# Antibody variants against a PTS system IIB component

The target is an L-Asc family PTS system IIB component from the Terrabacteria group.

Target sequence: MLKILMVCGAGLGSSFACQMSVESVLKELNVSAILDHADISSVGGSNADIIISAKNFEPQVKRYNTDATVIFLNGLVDKREIKEKLIPVLKEKGEL

Starting antibody Fv: VH: QVQLQESGPGLVKPSETLSLTCTVSGFSVEGNVWHWVRQAPGKGLEWLGVIWDPEIAIYNTPFTSRLTISVDTSKNQFSLKLSSVTAADTAVYYCAREDDKYGDHWGQGTLVTVSS VL: EIVLTQSPDFQSVTPKEKVTITCRASQSVKTVLHWYQQKPDQSPKLLIKHATTLDSGIPSRFSGSGSGTDFTLTINSLEAEDAATYYCQQTFSFPYTFGQGTKLEIK

Predicted structure:
């Protein structure tokens, strides 16, 4: 089962809101995943398959070594954007 | 530019429902995180709750039975309803945007007085 | 809920002096703590985000430090326009909470 980590620089509250939005999209797509959220410092120690982050933190996220596929969002709670960017990654990983 | 403006009645009678609207310009109300905060005269700031999805709002514990926060995407607005008000609910009410770029946007605030 | 306790509640200060305001959290908020300035009849204004980062346009005389449970806002050379009430806020977990405020006045 895929592990998806939501991170942002604004704080844990924003990452949690993003997690709930991603969960809603995954339910719509009938895909199961293990979801978690954290601050950006958690990227380097993460064993996630997918990391979702705010676009404005792309430089910071990319400084970490990670094997995860990284998705950057302009809107952390924008379900349309989340769905658009998540579907291709789920297909690549065999979940769709 | 992003602008937030609170509107609603400035005077509400005890036991009635306080109803406020925050009008958003410069950004869509969809895909963003919206807060209500209040400040009683001469007192500190009190966080009331947050909404980011029409079905998902989180309220501060004392308000869970009385507070409703909602979004109207067609008007690009979000709103607050606080039922069964008393004089203790007299405050300046602020709407605010949580921004992932660290820049919060606050409305000017609107005073609501609860009085007979 | 995470309680934020500021110290002092009130301070009367002389211009050009260094001012230190503290905020203590009842449990760790890591670095997810912010400082606001509020002048009479105005909305709160963000000064410092994530404990140490100055918001755009904030004078460099303001600085923040700390992590975990203990945080400090410093004004290194007080200006007359800095007379205001200062609040810390945590956004680490819901419900978000504010400190009780610290009022600074000019002697």

The prefixes H: and L: mark the antibody's heavy and light chains, and unprefixed residues belong to the target. Numbering is sequential along each chain.

The site includes a glycine-rich stretch from G9 to S14, running from a loop into a helix, and a hydrophobic surface formed by F16, A17, M20 and V77. Its polar residues include D39, N56 and K79. All structures and outcomes here are model predictions, untested by experiment.

## Trial 1: H:D100E

H:D100, in CDR-H3, makes a backbone hydrogen bond to N56. What is the likely effect of lengthening it to glutamate?

Result: Likely a loss in binding, so the starting design remains the incumbent. The variant cannot be placed reliably on the target. With the charge unchanged, the extra length may be the problem.

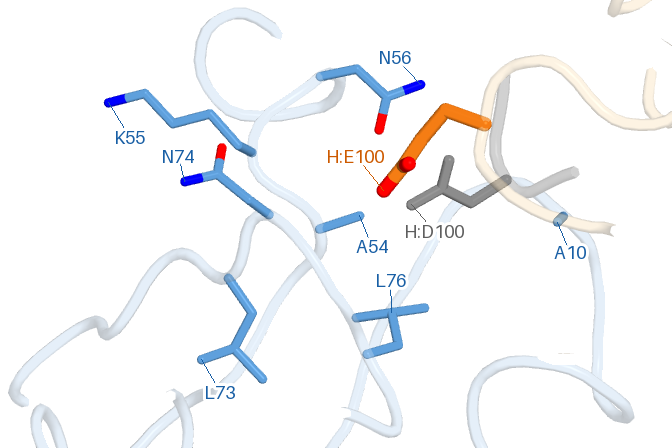
H:D100E near K55 and N56, with the old side chain gray, the new one orange and target residues blue. In every panel, a dashed line is a polar contact in that particular model; the discussion ignores those that don't recur across predictions.

## Trial 2: H:N32Q, H:K101D and L:F92Y

H:N32 in CDR-H1 grazes V77, H:K101 in CDR-H3 grazes N56, and L:F92 in CDR-L3 rests against L12. Does making all three changes improve predicted binding over the incumbent?

Result: Yes, predicted binding improves, and all three carry forward. H:D101 hydrogen-bonds to S14 and the backbone of A10 and G11. L:Y92 keeps the L12 contact and adds backbone-to-backbone bonds with L12 and G13, while H:Q32 still grazes V77.

The antibody shifts, bringing L:V32 against A10 but costing H:E98 its bond to S14 and L:H50 its contacts with G9. Aspartate often suits the backbone amides near a helix's start, but no single change can be credited.

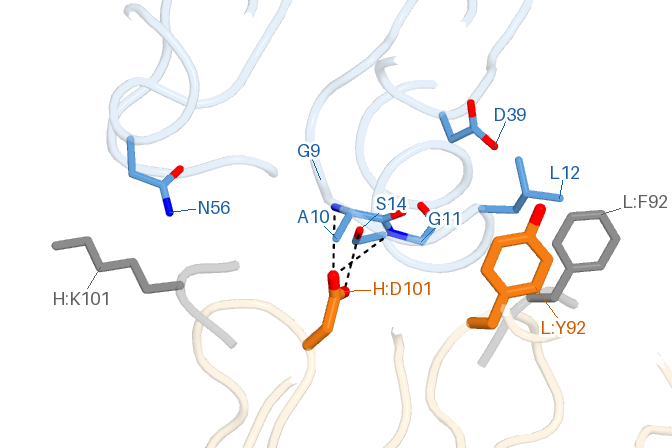
L:F92Y and H:K101D with A10, G11, L12 and S14.

## Trial 3: H:I56H

H:I56, in CDR-H2, lies against M20. Would histidine be a predicted gain or loss?

Result: A predicted gain, and this becomes the incumbent. H:H56 still meets M20, while H:D101 loses its bond to G11. A flat ring may suit methionine's sulfur, though the contacts alone do not explain the gain.

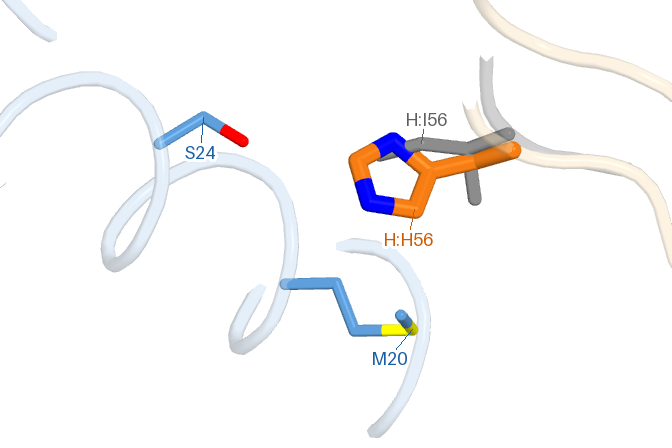
H:I56H with M20 and S24.

## Trial 4: H:W52I

H:W52, in CDR-H2, spans A17, M20 and V77. Is any binding benefit expected from isoleucine?

Result: None. It is a large predicted liability, and no dependable bound arrangement emerges. Isoleucine is hydrophobic too, but probably cannot cover the surface that the broad indole ring does.

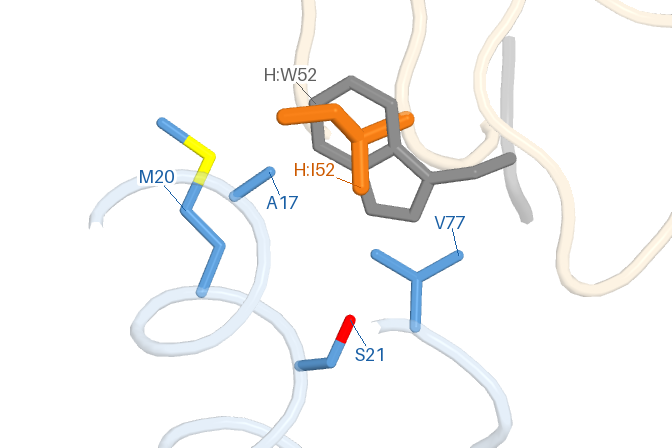
H:W52I with A17, M20 and V77.

## Trial 5: L:F94P

L:F94, in CDR-L3, sits against G13. What is proline likely to do?

Result: Likely a large loss in binding. The model cannot settle on a placement. Proline removes the aromatic face and restricts the backbone, and either could disturb this loop's fit.

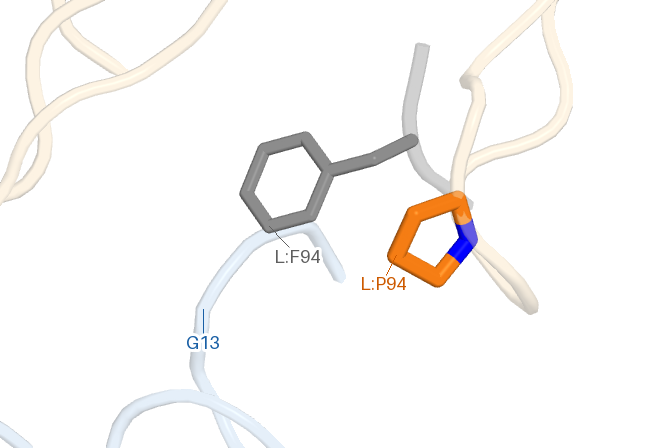
L:F94P beside G13.

## Trial 6: H:G31A

H:G31, in CDR-H1, only brushes V77 and D78. Is the alanine version predicted to bind better than the incumbent?

Result: No, predicted binding is on a par, so glycine stays. Alanine rests on D78, but a methyl group against a charged residue probably offers little.

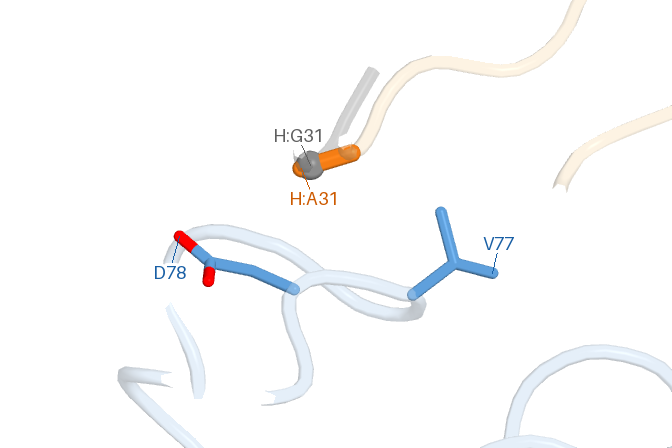
H:G31A with V77 and D78.

## Trial 7: L:Y92R

L:Y92 lies against G11 and L12, and its backbone bonds to those of L12 and G13. Should we expect a gain or a loss from arginine?

Result: A predicted loss. Arginine keeps only the backbone bond to L12, although L:Y96 gains contact with G13. A flexible, charged chain seems a poor substitute for tyrosine's packing.

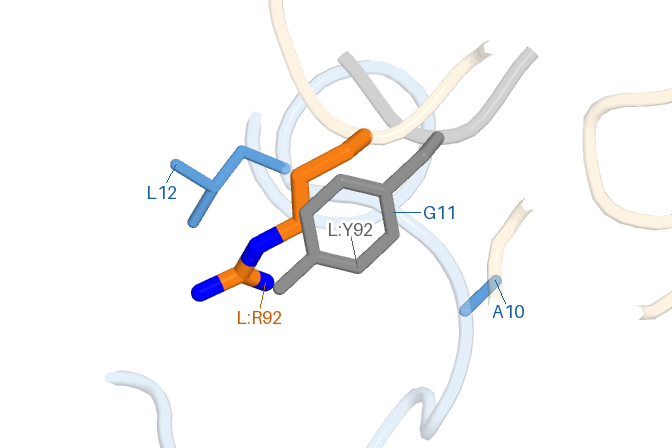
L:Y92R with A10, G11 and L12.

## Trial 8: H:D101Q

H:D101 hydrogen-bonds to S14. Any predicted benefit from glutamine?

Result: None. It is a modelled liability. Glutamine finds no lasting contact, the antibody shifts, and H:D100 loses its bond to N56. The longer side chain may not fit here.

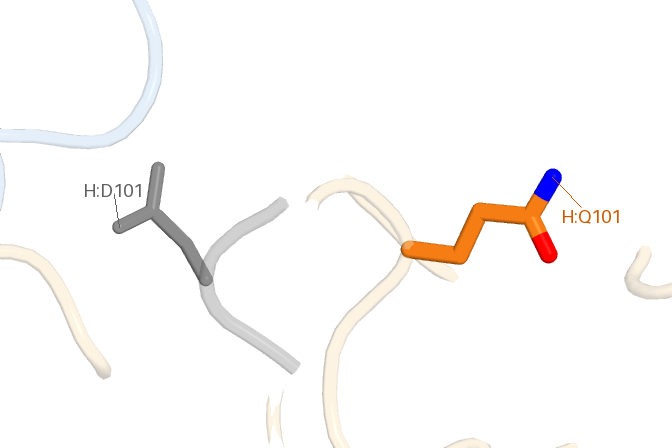
H:D101Q, with the old binder laid onto the new pose and no target residue close enough to draw.

## Trial 9: H:D53L

H:D53, in CDR-H2, lies against K79 and forms a salt bridge with it. What is the likely effect of leucine?

Result: Likely a large drop in binding. Leucine merely skims V77, and H:P54 now meets K79. That nonpolar contact presumably cannot replace the charge pair.

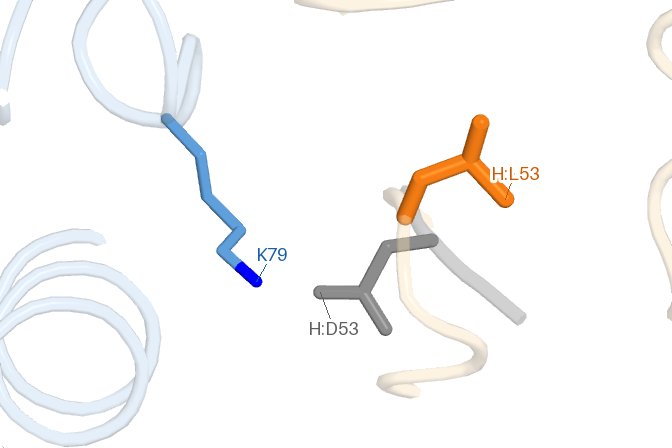
H:D53L beside K79.

## Trial 10: L:Y92W

L:Y92 covers G11 and L12 alongside its backbone bonds. Compared with the incumbent, does tryptophan improve predicted binding?

Result: No, predicted binding declines. Tryptophan keeps the backbone bonds and L12 contact and reaches D39, but leaves G11. The larger ring may sit less snugly on the loop.

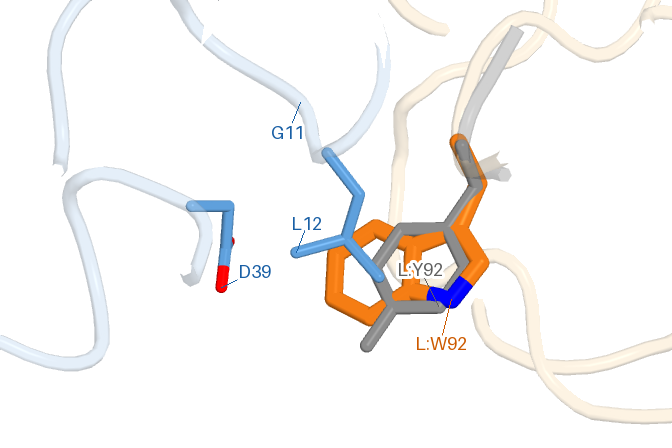
L:Y92W with G11, L12 and D39, the old binder laid onto the new pose.

## Trial 11: H:Q32Y

H:Q32 hardly reaches V77. Would tyrosine be a computed gain or loss?

Result: Neither, by prediction, so glutamine stays. Tyrosine is just as marginal against V77, suggesting a peripheral position. Elsewhere, H:I58 loses contact with F16.

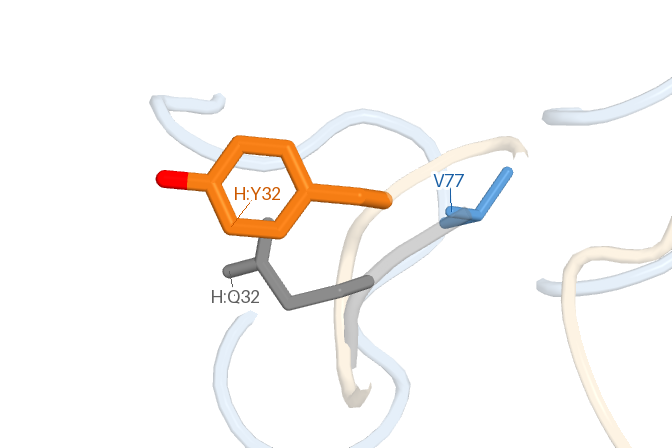
H:Q32Y near V77.

## Trial 12: H:D100N

H:D100 hydrogen-bonds to N56. Any expected benefit from asparagine, its neutral counterpart?

Result: No predicted benefit and no harm, so aspartate stays. Asparagine only brushes N56 and F57. Together with the glutamate result, this suggests that length matters more here than the charge or the hydrogen bond.

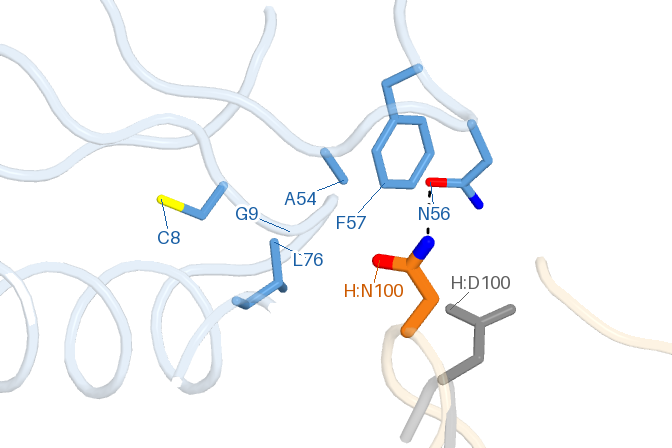
H:D100N with G9, N56 and F57.

## Trial 13: L:Y92L

The ring of L:Y92 sits by G11 and L12. What is the likely effect of leucine, which is hydrophobic but branched?

Result: Likely a loss in binding. Leucine retains the backbone bonds and L12 contact but misses G11. Elsewhere, H:D100 meets F57, H:D101 bonds to the G11 backbone and L:V32 touches G11. These additions apparently do not make up for tyrosine's fit.

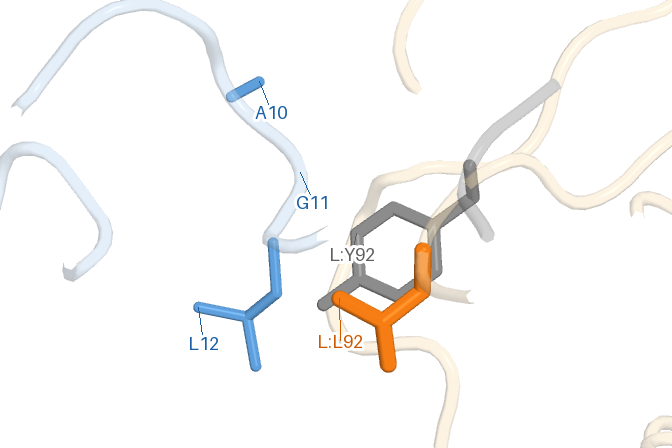
L:Y92L with A10, G11 and L12.

## Trial 14: H:V33L

H:V33, in CDR-H1, rests on V77. Is the leucine version expected to bind better than the incumbent?

Result: Yes, predicted binding improves, making this the incumbent. The partner is still V77, so the longer side chain may simply fill the space against it better.

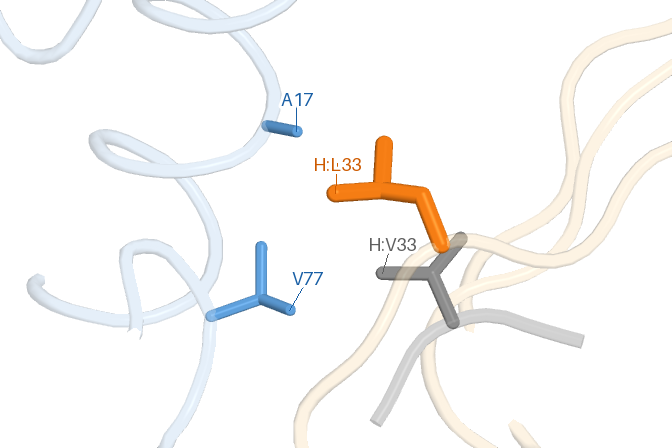
H:V33L with A17 and V77.

## Trial 15: L:S93D

L:S93, in CDR-L3, lightly touches L12 and G13. Would aspartate be a predicted gain or loss?

Result: Neither one is predicted, and serine stays. Aspartate settles against L12, but a carboxylate probably gains little from a hydrophobic neighbor.

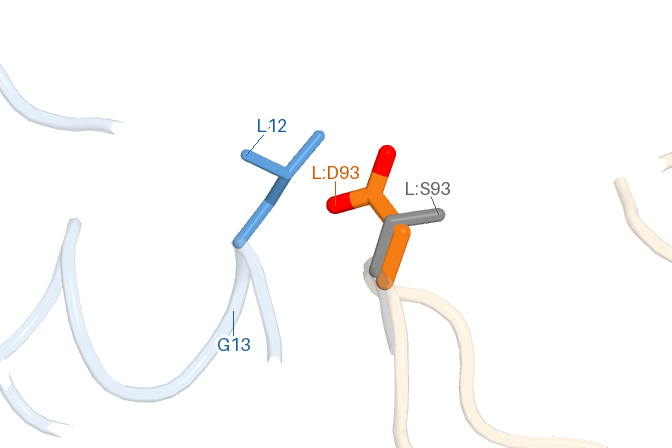
L:S93D with L12 and G13.

## Trial 16: H:D101S

In the incumbent, H:D101 bonds to S14 and the A10 backbone. Any modelled benefit from serine?

Result: No predicted benefit or harm, so aspartate stays. Serine scarcely reaches either residue. Since it is tolerated where glutamine is not, compactness may count for more than those bonds.

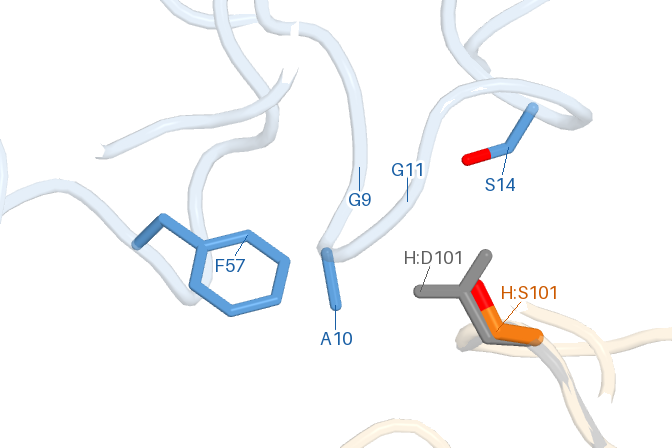
H:D101S with A10, G11 and S14.

## Trial 17: L:F94T

L:F94 lies against G13. What is the likely effect of the smaller, polar threonine?

Result: Likely a loss in binding. Threonine makes only faint contact with G13. As with proline, losing the ring probably leaves the glycine surface poorly covered.

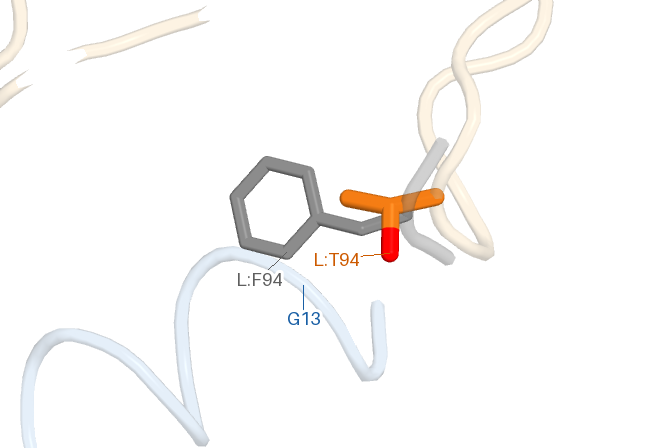
L:F94T beside G13.

## The resulting design

The best design is that of trial 14, carrying H:N32Q, H:V33L, H:I56H, H:K101D and L:F92Y. It is predicted to bind far better than the start, with moderate confidence in its modelled interface.

Final sequence: VH: QVQLQESGPGLVKPSETLSLTCTVSGFSVEGQLWHWVRQAPGKGLEWLGVIWDPEHAIYNTPFTSRLTISVDTSKNQFSLKLSSVTAADTAVYYCAREDDDYGDHWGQGTLVTVSS VL: EIVLTQSPDFQSVTPKEKVTITCRASQSVKTVLHWYQQKPDQSPKLLIKHATTLDSGIPSRFSGSGSGTDFTLTINSLEAEDAATYYCQQTYSFPYTFGQGTKLEIK

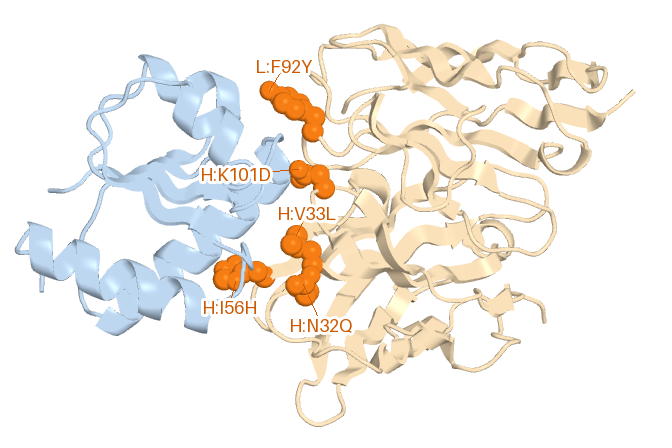
The whole final complex, with the target pale blue, the binder pale orange and side chains that differ from the start as orange spheres.

## What this target wants from a binder

On the hydrophobic surface, the predictions favor the broad ring of H:W52 across F16, A17, M20 and V77, flanked by H:L33 on V77 and H:H56 on M20. Nearby, they strongly favor keeping the acidic H:D53 paired with K79.

Along the glycine-rich stretch, they favor flat rings of suitable size: L:F94 on G13, and L:Y92 on G11 and L12. In the final model, L:Y92 also hydrogen-bonds to D39, and L:K30 pairs with D39 and bonds to S41, though no trial tests that lysine.

In CDR-H3, they favor short polar side chains at H:100 and H:101, where either charge can be removed singly. Added bulk at H:31 or H:32, or an acid at L:93, brings no predicted gain. The predictions argue against lengthening the two CDR-H3 aspartates, shrinking H:W52, making H:D53 hydrophobic, removing the L:F94 ring, or replacing L:Y92 with arginine, tryptophan or leucine.